A binder for this site on the DUF995 domain-containing protein from Azohydromonas must meet mixed chemistry. Positively charged arginines lie among tryptophans, leucines and small polar side chains, spread over strands and loops. The problem is to cover the greasy surfaces while giving the charged and polar groups suitable partners.

Target sequence: MQRTVFPRAALTALLAASVPSWAQELSFGELESRQPHRLSREELQQLWPGAAVSRVSARGNTHRWTNDADGSFIVSTDNAGAGSRAASSTHGKWSVSEDGRLCVTIEWRLLPTEDWCRYVFQTNDGYYTTRAESPGAADKVFRLDIRKKG

Starting design, a helical minibinder of 82 residues: GFSKELLVEIVSDFPELAEAVENMDQAKINELLDQLDPVDKQDVIDKVYDMLDENDITDEALRDEIVQEVFTALKNFAKENQ

Modelled complex:
Amino acid sequence: MQRTVFPRAALTALLAASVPSWAQELSFGELESRQPHRLSREELQQLWPGAAVSRVSARGNTHRWTNDADGSFIVSTDNAGAGSRAASSTHGKWSVSEDGRLCVTIEWRLLPTEDWCRYVFQTNDGYYTTRAESPGAADKVFRLDIRKKG
Amino acid sequence: GFSKELLVEIVSDFPELAEAVENMDQAKINELLDQLDPVDKQDVIDKVYDMLDENDITDEALRDEIVQEVFTALKNFAKENQ
């Protein structure tokens, strides 16, 4: 009644190889291990006005905006990643705090207005921000692709 | 209300959040919603509008109300779906 007892080892190896969750975002602890430079107030004030920014969402959509010099931005999405047909934009305000944080107000049309301030970090491969103002090691960081105005 | 299955579909692009909804783990749902990047939150909103389009729901006020109710339902899911 016990036929070949070891066919499962091959199946287990194949399943393990297919499981990576490459969509996981870095933790703040992982960012710290990459020798990040926390931008100063002066560095943010030089970088942010006029900068073109993009971010690819977890759904695979590219969101793009320009940080207008008057402290406003409008984020648009291409909605291409999931076949979505919704045209959308998100409105907000930005400023730089005295202690060198990027402060953002997200003016949701249908949800409560959202406010936060956070540091911006630079590594040799790009720029990162956090959702939390004072992130712990486990908190997520978010990559931004920034093209400077100058 | 929203069924568990519907909310899981709505947030399906966020596996940790979808798992928290599936497990009815309200503390984890709230944690993950609070950490949701604005671009991802907009994608959730857009997915709801896509699903409304698929069901021929065109009244603008009703569509907007449903979007708001999804986020309210997520914040109170375990309490309201017992």
């Amino acid at each position: 009644m016990q036929r070949t007892v070891f066919p499962r080892a091959a199946l287990t190896a194949l399943l393990a190889a297919s499981v990576p969750s490459w969509a996981q975002e870095l933790s703040f602890g992982e960012l710290e291990s990459r020798q990040p430079h926390r931008l100063s107030r002066e560095e943010l004030q030089q970088l942010w006005p006029g900068a073109a920014v993009s971010r690819v969402s977890a759904r695979g959509n590219t969101h793009r905006w320009t940080n207008d010099a008057d402290g406003s931005f409008i984020v648009s999405t291409d909605n291409a990643g999931a076949g979505s047909r919704a045209a959308s934009s998100t409105h907000g305000k930005w400023s730089v705090s005295e202690d060198g944080r990027l402060c953002v107000t997200i003016e949701w049309r249908l949800l409560p207005t959202e406010d936060w301030c956070r540091y911006v970090f630079q590594t040799n491969d790009g720029y990162y921000t956090t959702r939390a103002e004072s992130p712990g090691a486990a908190d997520k960081v978010f990559r931004l692709d920034i093209r400077k105005k100058g | 209300g929203f069924s568990k299955e519907l909310l899981v579909e709505i947030v399906s692009d966020f596996p940790e959040l979808a798992e928290a909804v599936e497990n009815m783990d309200q503390a984890k749902i709230n944690e993950l919603l609070d950490q949701l990047d604005p671009v991802d939150k907009q994608d959730v909103i857009d997915k709801v509008y896509d699903m409304l389009d698929e069901n021929d729901i065109t009244d603008e006020a009703l569509r907007d109300e449903i979007v708001q109710e999804v986020f309210t339902a997520l914040k109170n899911f375990a309490k309201e779906n017992q």

All structures and shifts in binding described here come from computation, not measurement. Each round changes the working design, meaning the best binder so far.

## Round 1: Asp43, Asp50, Phe71

What happens on changing aspartate 43 to glutamate, aspartate 50 to glycine and phenylalanine 71 to glutamate? In helix 4, Asp43 hydrogen-bonds to target Ser57, Asn61 and His63, and Asp50 forms a salt bridge with target Arg59. Phe71, in helix 5, rests on target Leu111.

The variant severely underperforms in silico and is dropped. It has no reliable modelled pose. Disturbed hydrogen bonds, a lost salt bridge or a charge beside leucine could each contribute.

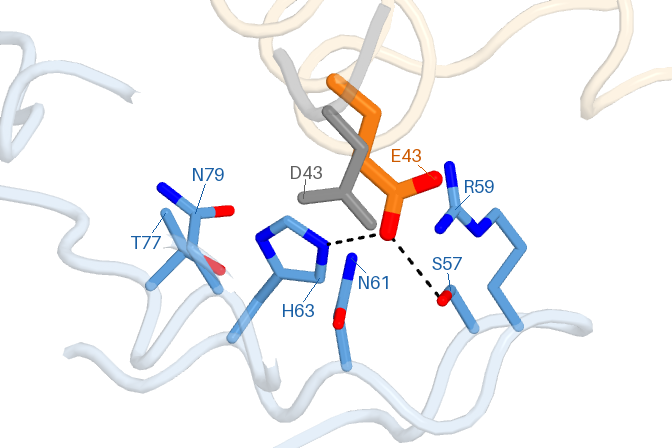
Aspartate 43 (gray) to glutamate (orange), with target residues including Ser57, Asn61 and His63 in blue. Throughout, dashed lines are the polar contacts of just the one model drawn; the text counts only contacts that most of the models share.

## Round 2: Leu32, Asp40, Lys41

How does the binder fare with leucine 32 to tryptophan, aspartate 40 to threonine and lysine 41 to alanine? Leu32, in helix 3, has no stable target partner. In helix 4, Asp40 pairs with target Arg55, while Lys41 pairs with target Glu114 and lies against Trp108 and Leu111.

Predicted affinity decreases sharply. Trp32 reaches target Arg131 and Thr40 hydrogen-bonds to Arg55, but Ala41 retains only Trp108. The lost salt bridges may matter, as may binder Asp43 letting go of target Asn61 and His63.

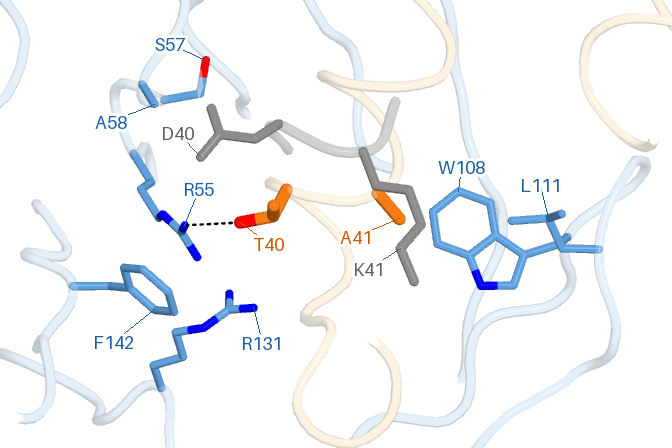
Aspartate 40 to threonine and lysine 41 to alanine, with target Arg55, Trp108 and Leu111.

## Round 3: Gln68

Gln68, in helix 5, touches target Leu110 and hydrogen-bonds to its backbone. What does glutamine 68 to phenylalanine do?

It gives a poorer predicted binder. The ring only grazes Leu110, and binder Arg63 now sits near the similarly charged target Arg85. Phenylalanine probably gives up the hydrogen bond without enough packing in return.

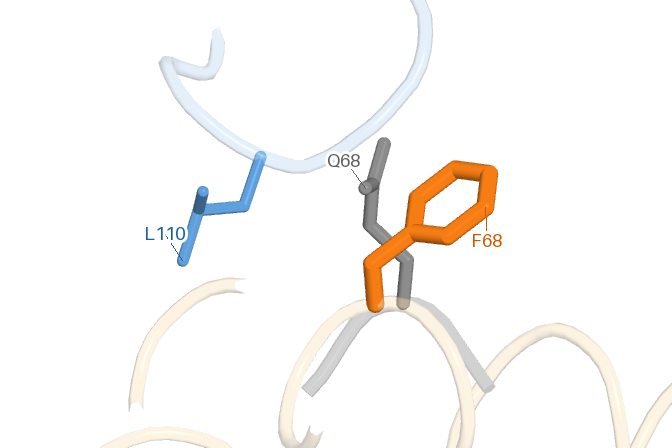
Glutamine 68 to phenylalanine, with target Leu110.

## Round 4: Asp13, Val39, Asp64

What follows from aspartate 13 to arginine, valine 39 to tyrosine and aspartate 64 to leucine? Loop residue Asp13 pairs with target Arg59, and Asp64 in helix 5 with target Arg109. Val39, in helix 4, nestles against target Arg55, Ser57 and His63.

The set is predicted to be very harmful, and no dependable complex emerges. Charge repulsion, crowding by tyrosine and lost salt bridges are all plausible causes that cannot be separated here.

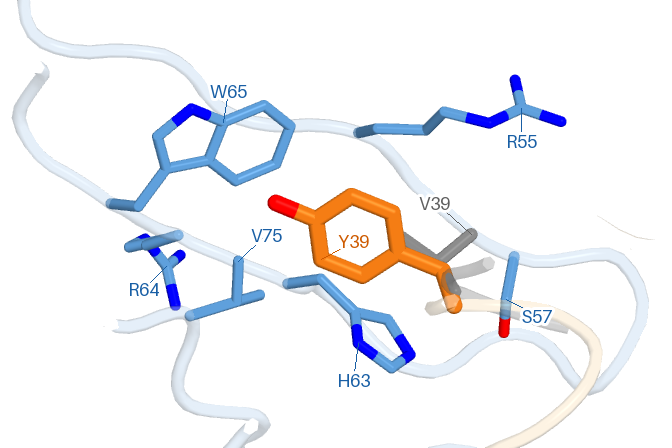
Valine 39 to tyrosine, laid onto the earlier design's pose, with target Arg55, Ser57 and His63.

## Round 5: Asp40

Besides pairing with target Arg55, binder Asp40 hydrogen-bonds to the backbone of target Ala58 and sits near the target's acidic Glu25. Does aspartate 40 to glutamate make a difference?

Predicted affinity is essentially unchanged, and the working design keeps aspartate. Glu40 pairs with target Arg55 and Arg131 and touches Phe142. These gains may be offset by losing the backbone bond and some packing elsewhere.

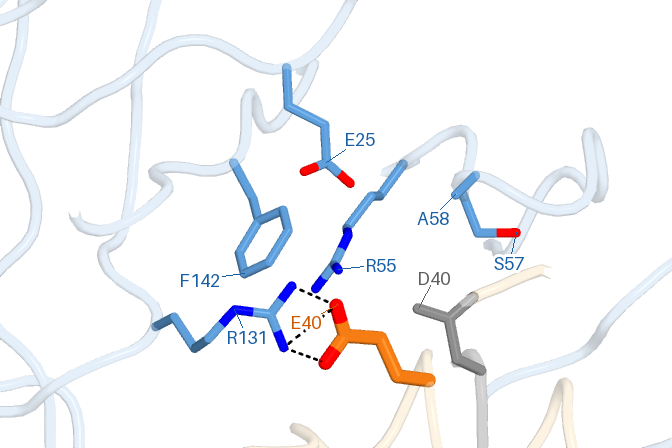
Aspartate 40 to glutamate, with target Arg55, Arg131 and Phe142.

## Round 6: Phe14

What comes of phenylalanine 14 to valine, in a binder loop where the ring leans on target Ala58?

The result is a far poorer predicted binder that cannot be placed with confidence. Valine may be too short to fill the ring's space, either against the target or within the binder itself.

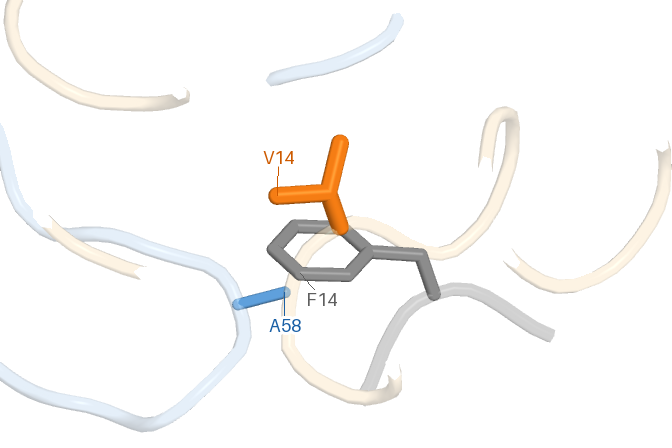
Phenylalanine 14 to valine, with target Ala58.

## Round 7: Glu16, Pro38, Asp40

How does the site respond to glutamate 16 to lysine, proline 38 to tryptophan and aspartate 40 to lysine? Glu16, in helix 2, pairs with target Lys140, as Asp40 does with target Arg55. Pro38 begins helix 4 against target Ile106, Trp108 and Trp116.

Predicted affinity decreases steeply, with no trustworthy pose. Both lysines would face positive partners, and tryptophan may not fit where proline sits; any of these could be responsible.

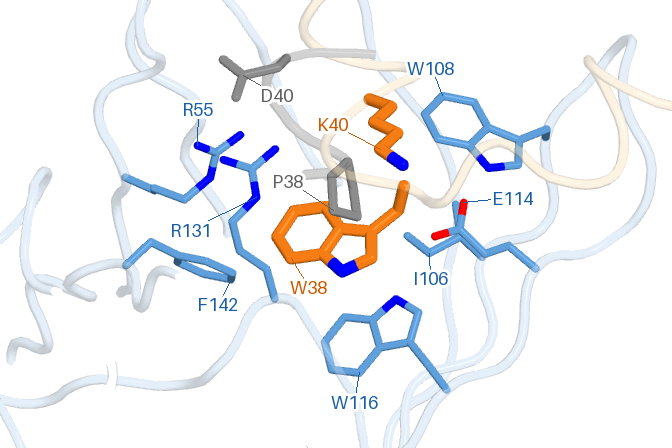
Proline 38 to tryptophan and aspartate 40 to lysine, with target Arg55, Ile106, Trp108 and Trp116.

## Round 8: Asp13

Binder Asp13 lies against target Arg59 and complements its charge. What is the effect of aspartate 13 to tryptophan alone?

This variant underperforms badly in silico, and its placement is uncertain. An aromatic ring can stack on arginine, but this loop seems to need a small acid, a reading that also fits round 4.

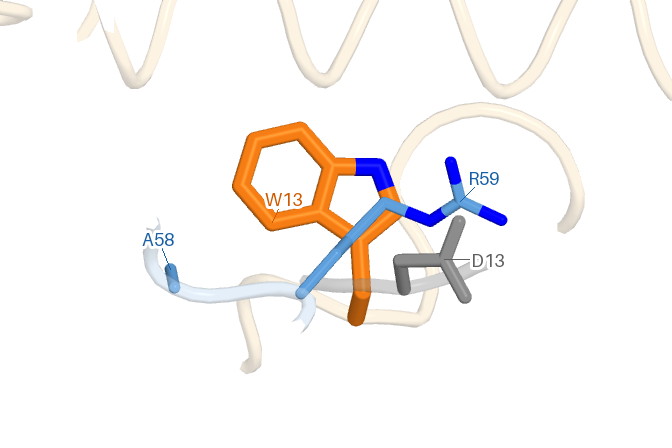
Aspartate 13 to tryptophan, with target Ala58 and Arg59.

## Round 9: Leu7, Gln35, Asp40

What if leucine 7 to methionine and glutamine 35 to glutamate accompany aspartate 40 to glutamate? Leu7, in helix 1, makes no lasting target contact. Gln35, in helix 3, hydrogen-bonds to target Asp139, and Asp40 pairs with target Arg55.

The combination is predicted to be harmless, but brings no gain and is not kept. Met7 stays out of contact, Glu35 makes a backbone hydrogen bond with target Arg131, and Glu40 pairs with target Arg55 and Lys140. Binder Glu16 loses Lys140, suggesting that contacts are largely traded.

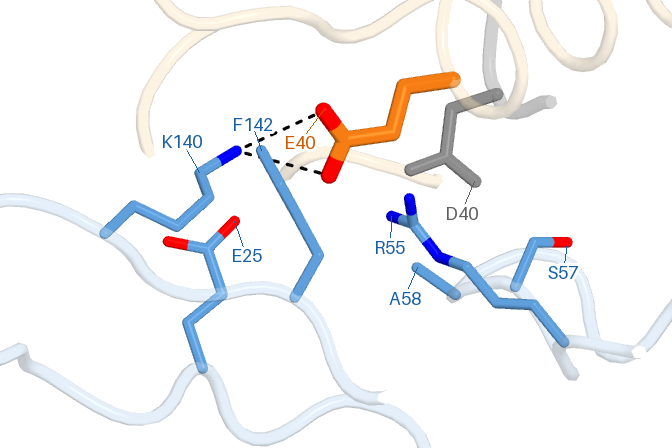
Aspartate 40 to glutamate, with target Glu25, Arg55 and Lys140.

## Round 10: Pro38, Asp50, Gln68

Where do proline 38 to asparagine, aspartate 50 to alanine and glutamine 68 to leucine lead? Pro38 meets target Ile106, Trp108 and Trp116, Asp50 engages target Arg59 and Ser84, and Gln68 bonds to the backbone of target Leu110.

They yield a much poorer predicted binder, and the pose shifts. Asn38 meets target Trp108, Leu111 and the Pro112 backbone, while Ala50 and Leu68 hardly reach the target. Losing both proline's fit and the polar links may unseat the binder.

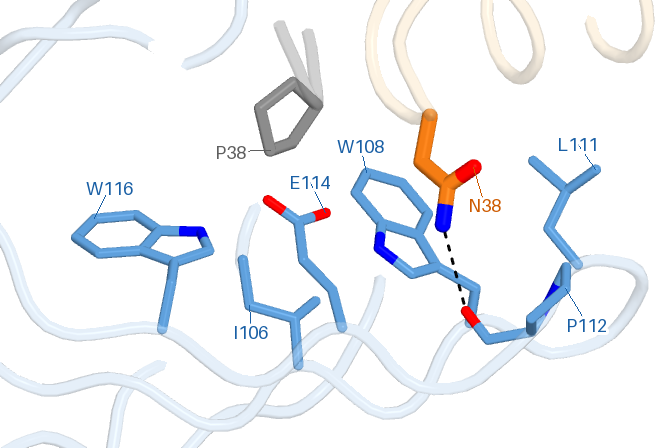
Proline 38 to asparagine, with target Trp108, Leu111 and Pro112.

## Round 11: Val39

Binder Val39 fits against target Arg55, Ser57 and His63, with a backbone hydrogen bond to the histidine. What does valine 39 to isoleucine bring?

Although it adds just one carbon, the change is predicted to be highly harmful, leaving no convincing pose. Space against the target's strands is probably tight, which would also disfavor the tyrosine of round 4.

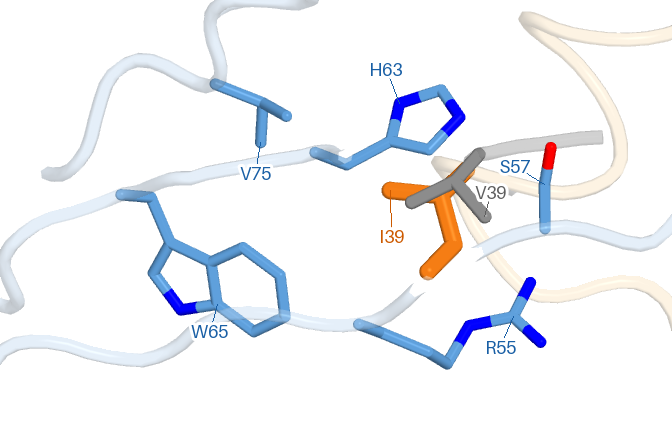
Valine 39 to isoleucine, with target Arg55, Ser57 and His63.

## Round 12: Leu32

Does leucine 32 to phenylalanine matter, at a helix 3 position with no persistent target contact?

Predicted affinity decreases greatly. Phe32 finds no steady partner either, so the contacts do not explain the result. A ring might disturb the binder's own packing, as might tryptophan in round 2.

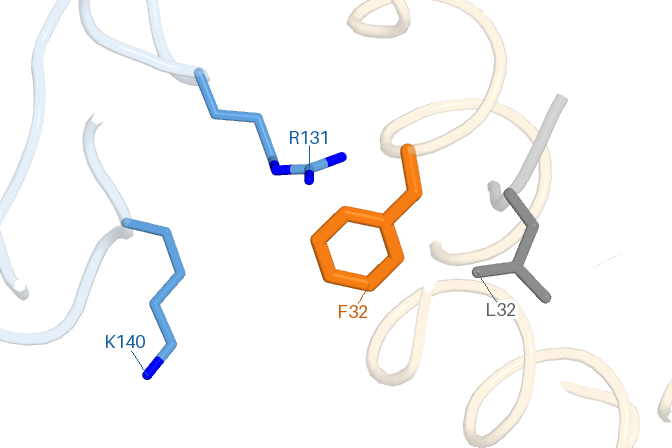
Leucine 32 to phenylalanine, with target Arg131 and Lys140.

## Round 13: Asp37, Lys47, Asp64

What results from aspartate 37 to glycine, lysine 47 to glutamine and aspartate 64 to phenylalanine? Asp37, in the loop before helix 4, pairs with target Arg55 and touches Phe142. Lys47 lies along target Arg59, and Asp64 engages target Arg109 and Leu110.

In silico the variant underperforms by a wide margin, without a reliable pose. Removing acids that face arginines is a likely cause, though no single change can be blamed.

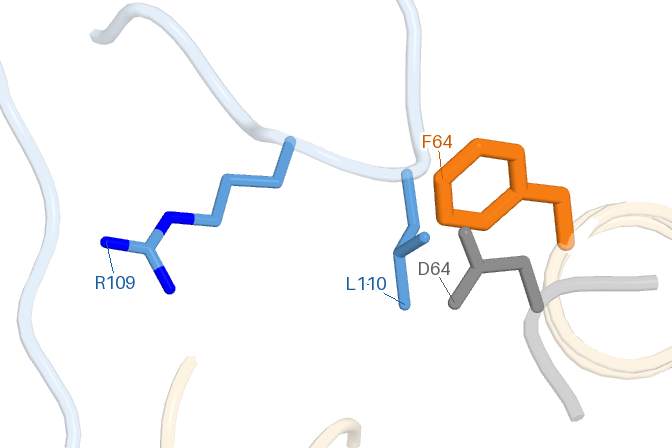
Aspartate 64 to phenylalanine, with target Arg109 and Leu110.

## Round 14: Gln42, Val44, Tyr49

How does helix 4 take glutamine 42 to methionine, valine 44 to leucine and tyrosine 49 to phenylalanine? Gln42 touches target His63 and Trp108 and hydrogen-bonds to Thr90. Val44 has no regular target partner, and Tyr49 hydrogen-bonds to target Arg109.

The variant outperforms the working design in silico, and all three changes carry forward. Met42 contacts target His63, Val75, Ser89, Thr90 and Trp108, Phe49 settles on target Leu110, and Leu44 remains out of contact. Broader nonpolar packing probably outweighs the lost hydrogen bonds, but the credit belongs to the set.

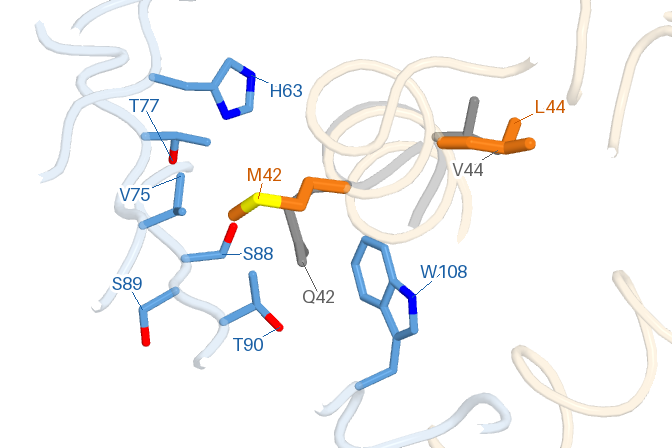
Glutamine 42 to methionine and valine 44 to leucine, with target His63, Val75, Thr90 and Trp108.

## Round 15: Lys41, Asp64, Phe71

What about lysine 41 to leucine, aspartate 64 to glutamate and phenylalanine 71 to leucine? Lys41 lies across target Trp108 and Leu111 and pairs with Glu114. Asp64 meets target Arg109 and Leu110, and Phe71 covers target Leu111.

Together they are predicted to be strongly harmful and are discarded. The new residues keep those partners except Glu114, while binder Ile45 loses target Trp108 and Leu111. The missing salt bridge and looser neighboring packing may both contribute.

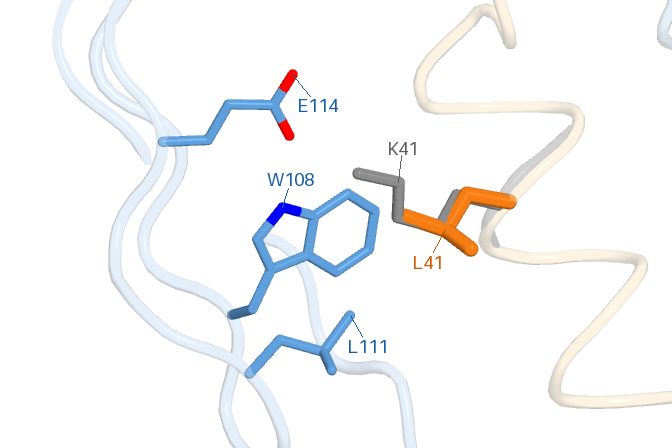
Lysine 41 to leucine, with target Trp108, Leu111 and Glu114.

## Round 16: Asp37

Binder Asp37 pairs with target Arg55 and rests against Phe142. What does aspartate 37 to glutamate do in this loop?

Predicted affinity increases, and the change is kept. Glu37 retains those contacts and adds salt bridges to target Arg118 and Arg131, though binder Leu36 loses a backbone hydrogen bond with Arg131. The extra carbon probably lets the acid reach further into the arginine cluster.

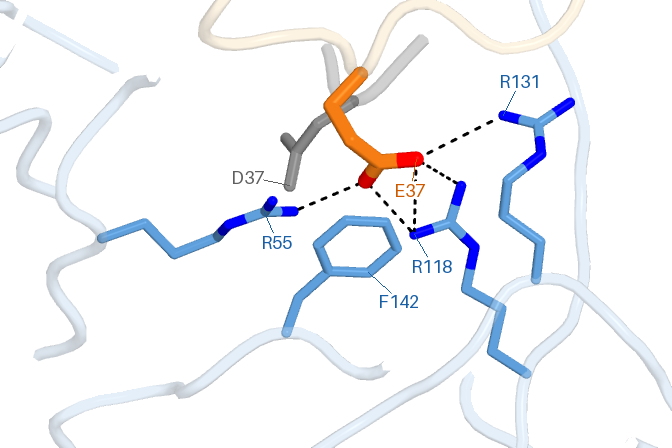
Aspartate 37 to glutamate, with target Arg55, Arg118, Arg131 and Phe142.

## What the predictions favor

The best design carries Glu37, Met42, Leu44 and Phe49. It is a far better predicted binder than the starting design, with a confidently modelled interface.

Final sequence: GFSKELLVEIVSDFPELAEAVENMDQAKINELLDQLEPVDKMDLIDKVFDMLDENDITDEALRDEIVQEVFTALKNFAKENQ

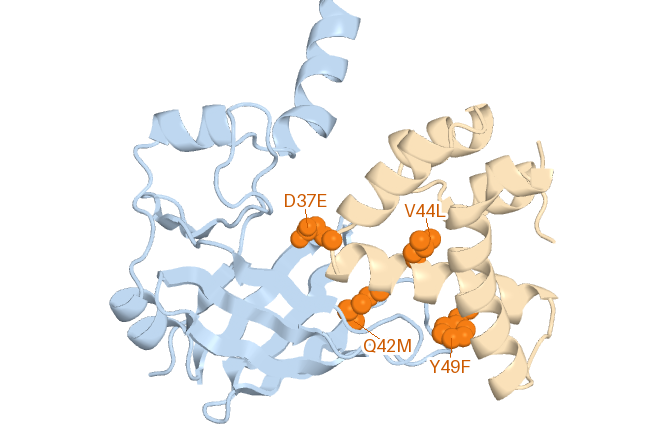
The final complex, with the target pale blue, the binder pale orange and side chains that differ from the start as orange spheres.

Helix 4 carries much of the modelled interface. The predictions favor compact Pro38 and Val39 against the target's sheet, and Asp43 bonding to target Ser57, Asn61 and His63. Binder Lys41 offers both packing and a charge for target Glu114. Nonpolar Met42, Leu44 and Phe49 are favored as a group, with binder Ile45 and Phe71 adding cover over target Leu111. Of all these, only position 39 is tested alone.

Around this center, the predictions favor acids facing the target's arginines: glutamate at binder position 37, aspartate at 13, either acid at 40 and, less certainly, acids at 50 and 64. They also favor keeping the ring of binder Phe14 and the hydrogen-bonding amide of Gln68. They argue against enlarging Val39, placing a ring at position 32, and removing or reversing the charges that complement the target.